The target is a DUF4145 domain-containing protein from unclassified Candidatus Peregrinibacteria.

Target sequence: MRKRILLHWEHVDLLKDPVRKVLEADKVLDQALAARGYKGSLGEKLQKAGPRFSDLDAVWRAHKLRNRIAHEPGADISASQSAAAVAAFHRAVSDLL

Starting antibody Fv, with heavy (H:) and light (L:) chains each numbered sequentially and target residues left unprefixed: VH: QVQLQQSGAELVRPGTSVKISCKASGYTSTSRSIGWVKQRPGHGLEWIGDIYFSDGETNYNEKFKGKATLTADTSSSTAYMQLSSLTSEDSAVYFCATGRPNPKYWGQGTTLTVSS VL: DIQMTQSSSSFSVSLGDRTTITCKASEDIESELAWFQQKPGNAPRLLISGASNLETGVPSRFSGSGSGKDYTLSITSLQTEDVATYYCQQSYGEVYTFGGGTKLEIK

Co-folded model of the target and the binder:
């Protein structure tokens, strides 16, 4: 479980496309939440797990960026926006491990 | 527990500006942003925007760009909303709120009356 | 912006009855939906988040369900203290939006 999540995160690090990095990092967070026994959509899991995160606002900002990407076909984000969101997801995953 | 204390009611004339404050106490790393909500009599709730204490980043509802300006003073844990060019449409109760994913902690509300 | 529609603006309900309040989003919000209760003179109170997660201290007679665009708040065994206006709110988009509200009254 912990090992699979860390390996999946290594894949996120290898991605070059800013959009793909954000989407994949969000999936790793969802996987980590599921491994902790949280059920439902990612939004439901984030609500329940909120107290576990050291910086819930950062996680939520990152998730909102992911939602914008999923909602708007062809959405373009900067490398710096992607890096900030991915860093927030990484911290959130680490808080769960 | 997080508590939000808002500044008092305001009675102002059209064309002026007002600044409403929201002081946060008891906050933790999970409550580092303040959102603002408008409620007119007989109307529902409208999200105006939010601001993060950590870096001052703002996110506005497009309807309120140019009307509302959000600022924050991290040292006093106080967020501010300035409303400009006031009209009778701005008469409402304004709430500040915090919490993610959804605003769990709310201020008591500030009544703004814009009257000529 | 994602629009939230509550089809009924008010209900009159008998004490002890079950009632449901519906909310429809203009697009799939992936269950990122909350329900709030508001009584006159007070700030809204968060009841349910993530479509179905009951907040601490909220009576178990409240429950939420739904997915995609369609969501429901249920109240079983209605009590006098449940007289209030209920709002749904989505947190999926960049900007939060609320439904128009549904007022519950006692017959």
């Amino acid at each position: 479980m912990r090992k699979r999540i860390l390996l999946h995160w290594e894949h996120v690090d290898l991605l070059k496309d800013p959009v793909r990095k954000v989407l994949e990092a969000d999936k790793v967070l969802d996987q980590a939440l599921a491994a902790r026994g949280y059920k439902g959509s990612l939004g439901e899991k984030l609500q329940k797990a909120g107290p576990r995160f050291s910086d819930l606002d950062a996680v939520w900002r990152a998730h909102k960026l992911r939602n914008r990407i999923a909602h708007e076909p062809g959405a373009d984000i900067s490398a710096s926006q992607s890096a900030a969101a991915v860093a927030a997801f990484h911290r959130a995953v680490s808080d769960l491990l | 527990q997080v508590q939000l204390q808002q500044s008092g009611a305001e009675l102002v004339r059209p064309g002026t500006s007002v600044k409403i404050s929201c002081k946060a106490s008891g906050y933790t790393s999970t409550s580092r942003s303040i959102g603002w909500v408008k409620q007119r009599p007989g109307h529902g709730l409208e999200w105006i925007g939010d601001i993060y204490f950590s870096d001052g980043e703002t996110n506005y509802n497009e309807k309120f760009k140019g009307k509302a300006t959000l600022t924050a003073d991290t040292s006093s844990s106080t967020a501010y909303m300035q409303l400009s060019s006031l009209t009778s449409e701005d008469s409402a109760v304004y709430f500040c709120a915090t919490g993610r994913p959804n605003p769990k902690y709310w201020g008591q509300g500030t009544t703004l009356t814009v009257s000529s | 912006d994602i629009q939230m529609t509550q089809s009924s603006s008010s209900f009159s309900v008998s004490l002890g009855d079950r009632t449901t309040i519906t909310c429809k989003a203009s697009e799939d919000i992936e269950s990122e939906l909350a329900w709030f209760q508001q009584k006159p003179g007070n700030a809204p109170r968060l009841l349910i988040s993530g479509a179905s997660n009951l907040e601490t201290g909220v009576p178990s007679r409240f429950s939420g369900s739904g997915s995609g665009k369609d969501y429901t708040l249920s109240i079983t065994s209605l009590q006098t203290e449940d007289v209030a206006t209920y709002y749904c709110q989505q947190s999926y988009g960049e900007v939060y939006t609320f439904g128009g509200g549904t007022k519950l009254e006692i017959k």

Every structure and binding outcome described here came from computation rather than experiment.

In the first step, the H:T30->V + H:Y52->L + L:G93->P variant, set against the starting design, was predicted to be a much weaker binder. It gave no reliable model of the complex. In the starting design, H:T30 had only grazed the target, but H:Y52 in CDR-H2 had lain against D57 and R61, and the L:G93 backbone in CDR-L3 had hydrogen-bonded to K64. Leucine offers less flat surface than tyrosine, and proline restricts the backbone, so either could have been responsible.

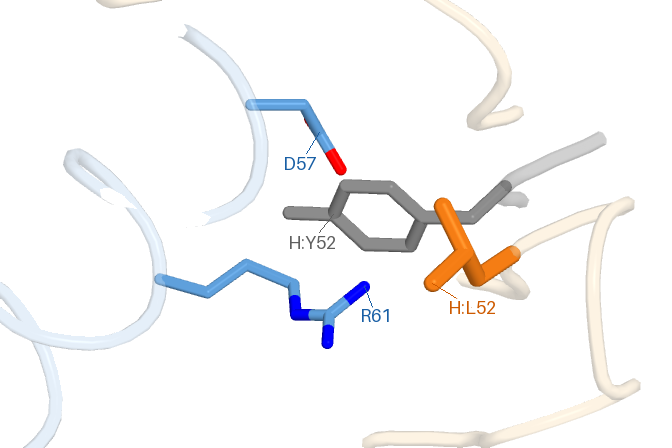
H:Y52->L beside D57 and R61, with the old side chain gray, the new one orange and target residues blue. Only one of the repeated predictions is pictured each time, with dashes for its possible hydrogen bonds; the description keeps to bonds found in a majority of the models.

Consider next L:S91->G + L:Y92->Q + L:E94->D, which was computed to worsen binding sharply. Again the complex could not be modelled with confidence. L:S91 had been peripheral, whereas L:Y92 had rested on N67 and H71 and L:E94 had formed a salt bridge with R68. Aspartate keeps the charge but shortens its reach, and glycine may have loosened the whole of CDR-L3.

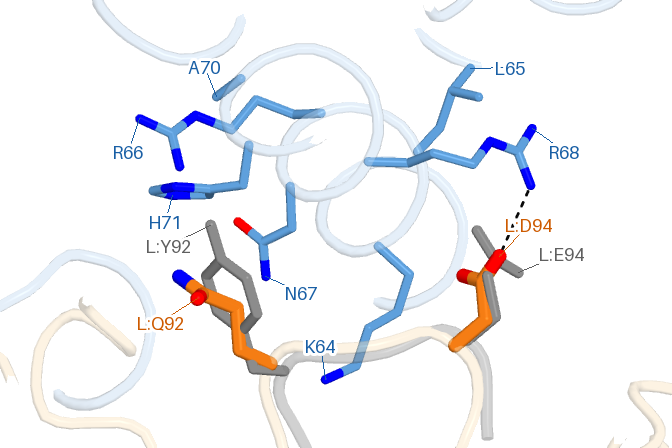
L:Y92->Q and L:E94->D with the target stretch K64 to R68, plus A70 and H71.

The H:T30->W + H:S31->N + L:E30->V variant was also built from the starting design, and was by far the weaker predicted binder. No dependable pose emerged. The two CDR-H1 residues had made only glancing contact near D57, where tryptophan may have been too bulky. In CDR-L1, valine removed the carboxylate with which L:E30 had paired with R66.

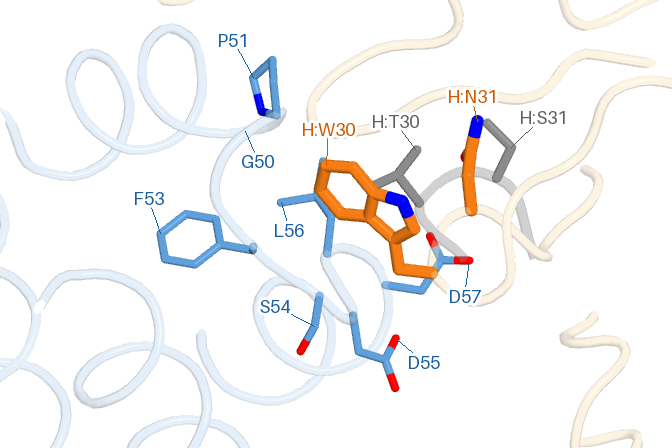
H:T30->W and H:S31->N laid onto the earlier pose, near G50, P51 and F53 to D57.

The L:E30->Y + L:E94->N + L:Y96->I variant, set against the same lead, was expected to bind far more weakly. It too lacked a credible pose. The acids facing R66 and R68 had both become neutral, and the ring lying against K64 was gone. Losing charge complementarity along this basic stretch was a plausible cause.

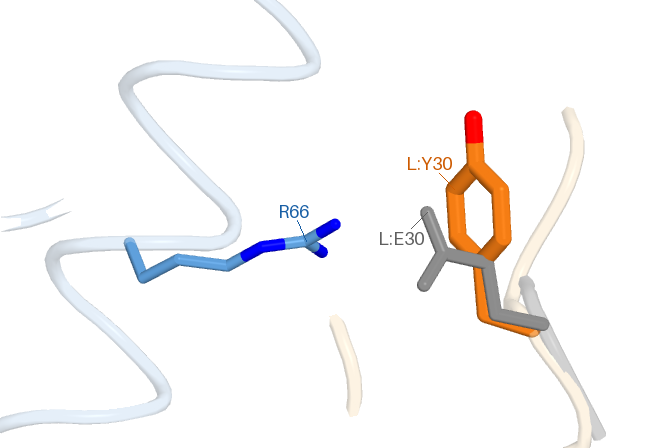
L:E30->Y laid onto the earlier pose, beside R66.

The next step was L:Y96->E alone, which greatly improved predicted binding. Where the CDR-L3 tyrosine had merely packed against K64, glutamate formed a salt bridge with it, and L:E94 now leaned on the same lysine. A hydrogen bond from H:S54 to R61 was lost. Because this was a single substitution, the gain could be assigned to it, most likely through giving K64 a countercharge. This variant became the current lead.

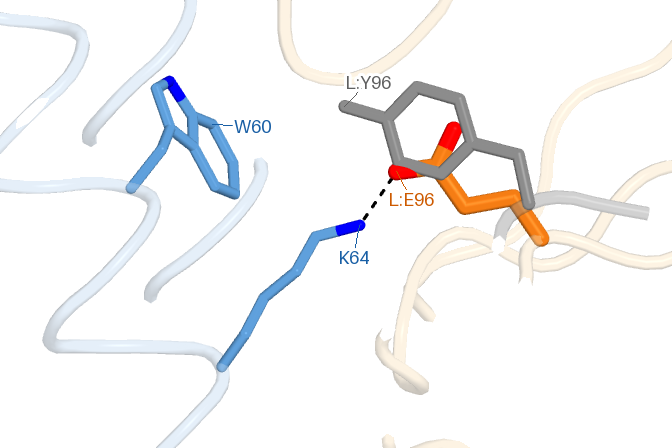
L:Y96->E beside W60 and K64.

The H:D55->G + H:E57->Y + L:N53->F variant was built from the current lead and was modelled as much the weaker binder. Glycine abolished the salt bridge between H:D55 and R61, and tyrosine only brushed the arginine that H:E57 had packed against. In CDR-L2, phenylalanine settled on Q47 where asparagine had skimmed K48, but that apparently could not repay stripping the acids from CDR-H2.

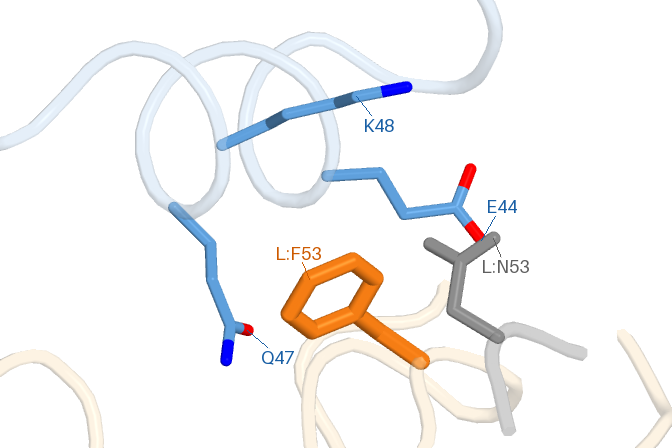
L:N53->F among E44, Q47 and K48.

Against the current lead, the H:Y52->R + H:D55->V + H:E57->K variant was a weaker predicted binder. Positions H:55 and H:57 both lost hold of R61. The new arginine reached the target's D55 for a salt bridge but also brought a positive charge close to R61. H:D50 stepped in to pair with R61, which may have softened the cost of making this loop basic.

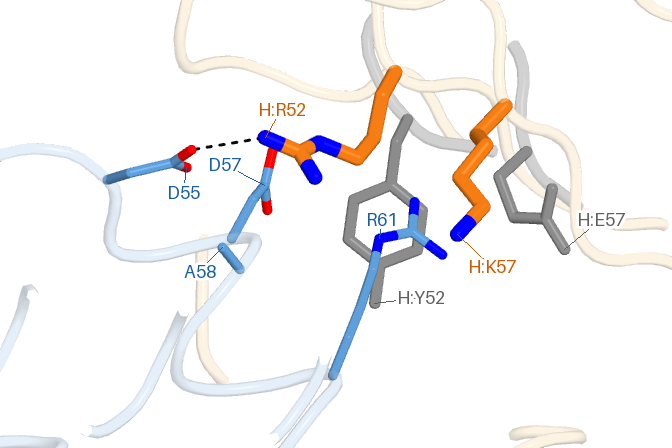
H:Y52->R and H:E57->K near the target's D55, D57, A58 and R61.

Then came H:Y52->D + H:E57->D + L:Y92->W, computed to weaken binding considerably. Both new aspartates formed salt bridges with R61, but H:D55 lost its own, and H:D52 sat close to the like-charged D57. Tryptophan kept the packing of L:Y92 and its backbone bond to N67, though not the hydrogen bond to H71 seen in the lead. Since H:52 lay between an acid and a base, either charge there probably met repulsion.

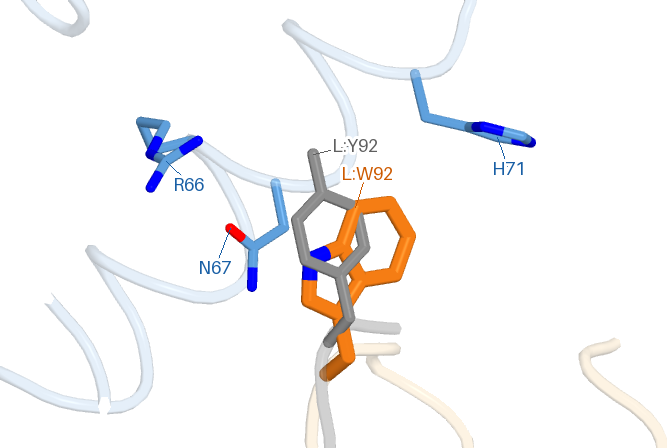
L:Y92->W beside R66, N67 and H71.

The L:E27->D + L:S52->E + L:Y92->F variant, built from the current lead, was predicted to be neither stronger nor weaker. L:E27 and L:S52 had been at the fringe, and their replacements made no lasting contact. Phenylalanine preserved the packing on N67 and H71 and the backbone bond, suggesting that the tyrosine's hydrogen bond to H71 was dispensable. The lead stayed as it was.

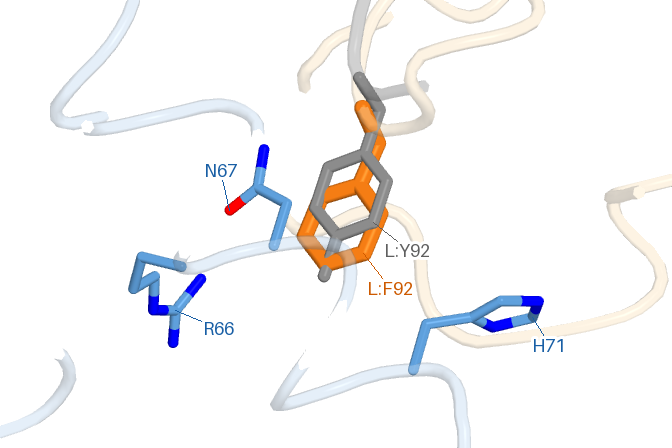
L:Y92->F beside R66, N67 and H71.

The H:S31->R + L:E30->Q + L:Y92->T variant, compared with the current lead, was expected to be a far weaker binder. Its placement on the target was unresolved. In the lead, H:S31 had hydrogen-bonded to D57, while L:E30 had paired with R66 and hydrogen-bonded to H71. Every variant that replaced L:E30 had now failed to dock convincingly, hinting that its charge mattered. Other substitutions always accompanied it, however, here including a β-branched threonine in place of the L:Y92 ring.

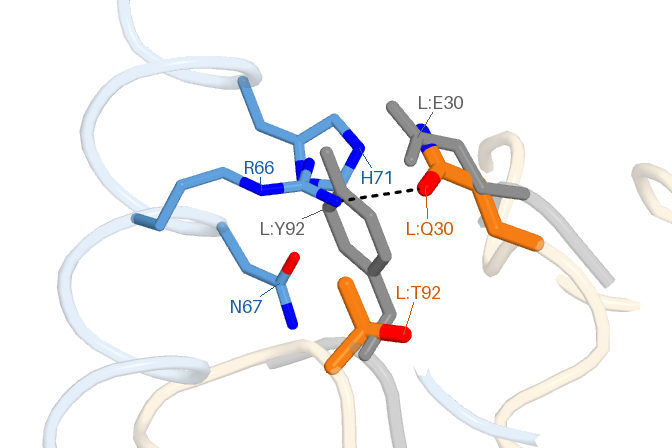
L:Y92->T and L:E30->Q near R66, N67 and H71.

Consider H:S31->Y + H:Y52->E + L:S31->G, which worsened predicted binding substantially. Tyrosine at H:31 gave up the serine's hydrogen bond to D57, and glycine at L:31 lost a faint contact with S41. H:E52 behaved much as aspartate had: it paired with R61 and crowded D57 with like charge, while the H:D55 salt bridge disappeared. An acid here seemed to displace an existing partner of R61 instead of adding to it.

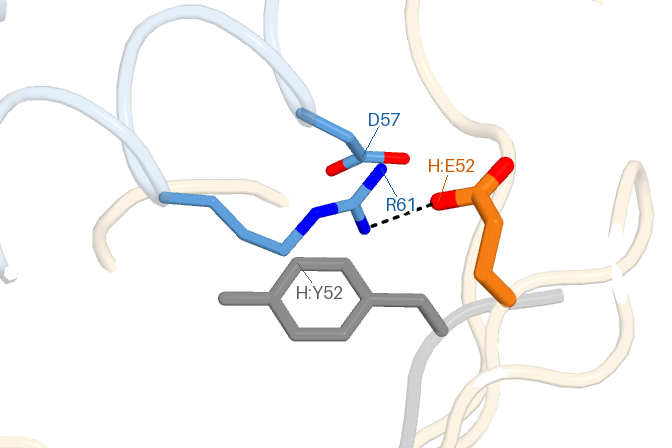
H:Y52->E beside D57 and R61.

The H:R100->Q + L:S31->N + L:G93->S variant was built from the current lead and came out as the stronger binder in the calculation. In the lead, H:R100 of CDR-H3 had packed on W60 but stood close to the positive K64. Glutamine kept the W60 contact, added packing on D57 and removed that like-charge encounter. L:N31 reached E44 with a hydrogen bond, while L:S93 lost the backbone bond to K64. Relief of repulsion and the new E44 contact could each explain the gain. All three substitutions were carried forward.

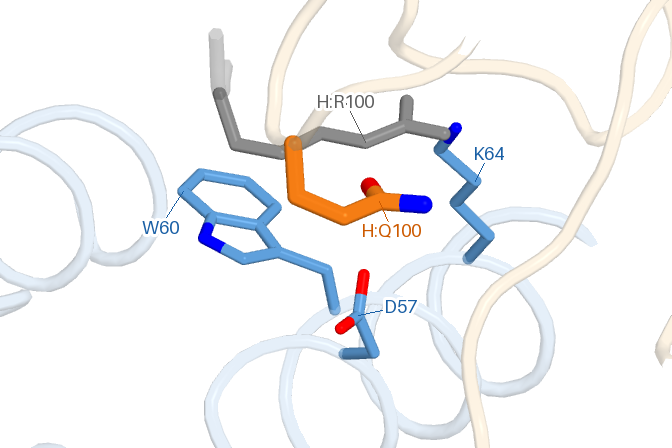
H:R100->Q among D57, W60 and K64.

The H:R32->I + H:N102->S + L:N53->T variant, set against this new lead, was predicted to bind more strongly. The substituted residues' own contacts did not explain why. Isoleucine gave up a salt bridge with D57, threonine drew back from Q47, and H:102 had no steady contact before or after. Nearby, though, H:S29 gained a hydrogen bond to D57 and H:S31 packed on D57 and A58, so CDR-H1 may have seated itself better. This variant became the current lead.

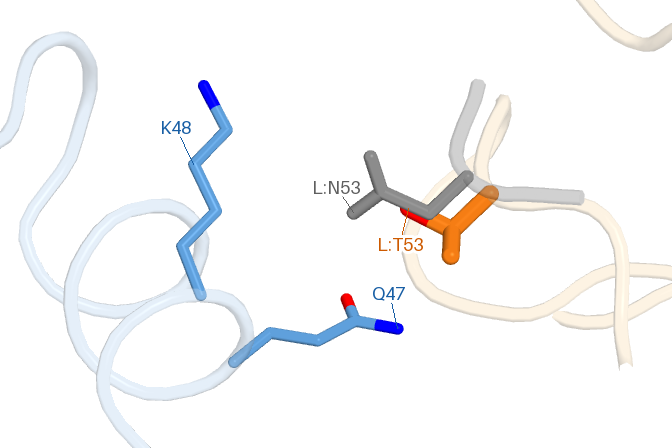
L:N53->T beside Q47 and K48.

Next was H:D55->N + H:P101->L + L:S91->L, computed to reduce binding sharply. Leucine at H:101 extended the proline's packing on Q47 and W60 to L46 and L56, while L:L91 hardly engaged the target. Asparagine, although similar in size to H:D55, lost R61 altogether, and H:S29 lost its hydrogen bonds to the target's D55 and D57. The extra hydrophobic contact apparently did not offset these polar losses, and replacing proline may also have reshaped CDR-H3.

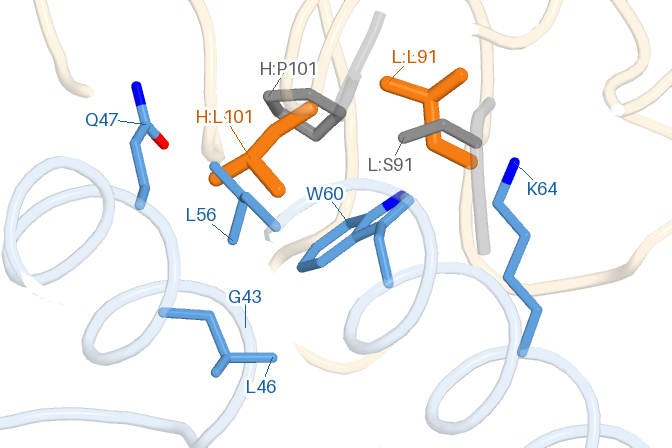
H:P101->L and L:S91->L near G43, L46, Q47, L56, W60 and K64.

The H:Y52->F + H:S54->A + L:Y92->N variant was built from the current lead, and its predicted binding was about the same. Phenylalanine packed on D57 and A58 as well as R61, and alanine gave up only a marginal contact. CDR-H1 exchanged hydrogen bonds from H:S29 and H:S31 for others from H:T30 and H:S33. L:N92 lost H71 but kept its packing and backbone bond with N67, so a ring was not essential there, at least in this combination. The lead was retained.

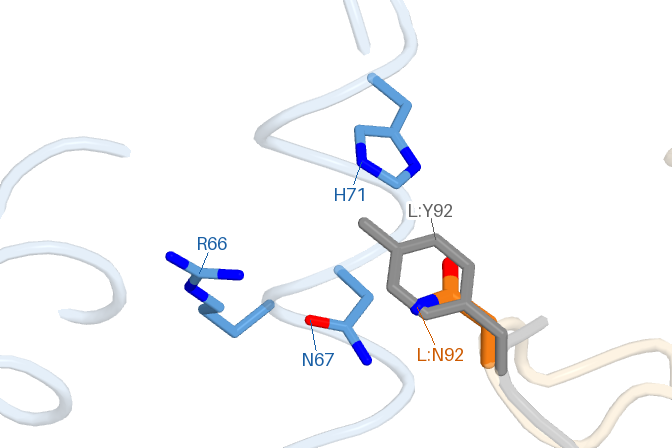
L:Y92->N beside R66, N67 and H71.

The best design overall thus carried H:R32->I + H:R100->Q + H:N102->S + L:S31->N + L:N53->T + L:G93->S + L:Y96->E. It had a confidently modelled interface and was predicted to bind far better than the starting design.

Its sequence was: VH: QVQLQQSGAELVRPGTSVKISCKASGYTSTSISIGWVKQRPGHGLEWIGDIYFSDGETNYNEKFKGKATLTADTSSSTAYMQLSSLTSEDSAVYFCATGQPSPKYWGQGTTLTVSS VL: DIQMTQSSSSFSVSLGDRTTITCKASEDIENELAWFQQKPGNAPRLLISGASTLETGVPSRFSGSGSGKDYTLSITSLQTEDVATYYCQQSYSEVETFGGGTKLEIK

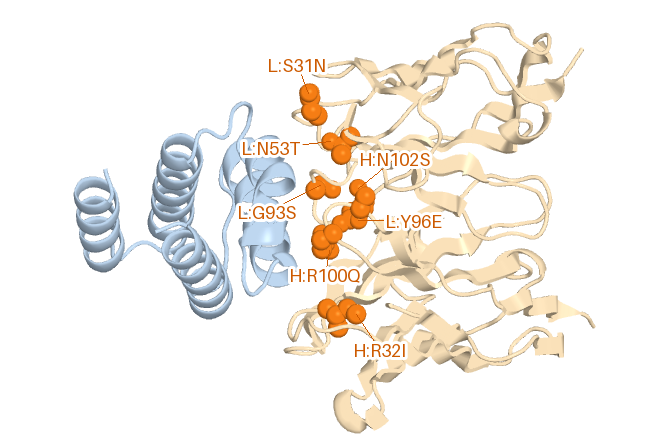
The whole final complex, with the target pale blue, the binder pale orange and side chains that differ from the start shown as orange spheres.

The predictions favored acids placed against the target's basic helical face: L:E96 for K64, L:E94 for R68 and H:D55 for R61. Only L:E96 was tested in isolation, but every variant that replaced H:D55, L:E94 or L:E30 fared worse. That argues for keeping L:E30 too, although its R66 salt bridge was not among the best design's main contacts.

Around those charges, the models favored a neutral aromatic at H:52 against R61, and H:Q100 and H:P101 over W60, with the glutamine also hydrogen-bonding to K64. Polar side chains held the edges: H:S29 and H:S31 at the target's D55 and D57, L:N31 at E44, L:S49 at Q47, and L:E32 at H63 and N67. At L:92, tyrosine, phenylalanine and asparagine all kept the backbone bond to N67 in designs of comparable predicted strength. The changes to avoid appeared to be either charge at H:52, positive charge next to R61 or K64, and trading a salt bridge with those residues for hydrophobic bulk.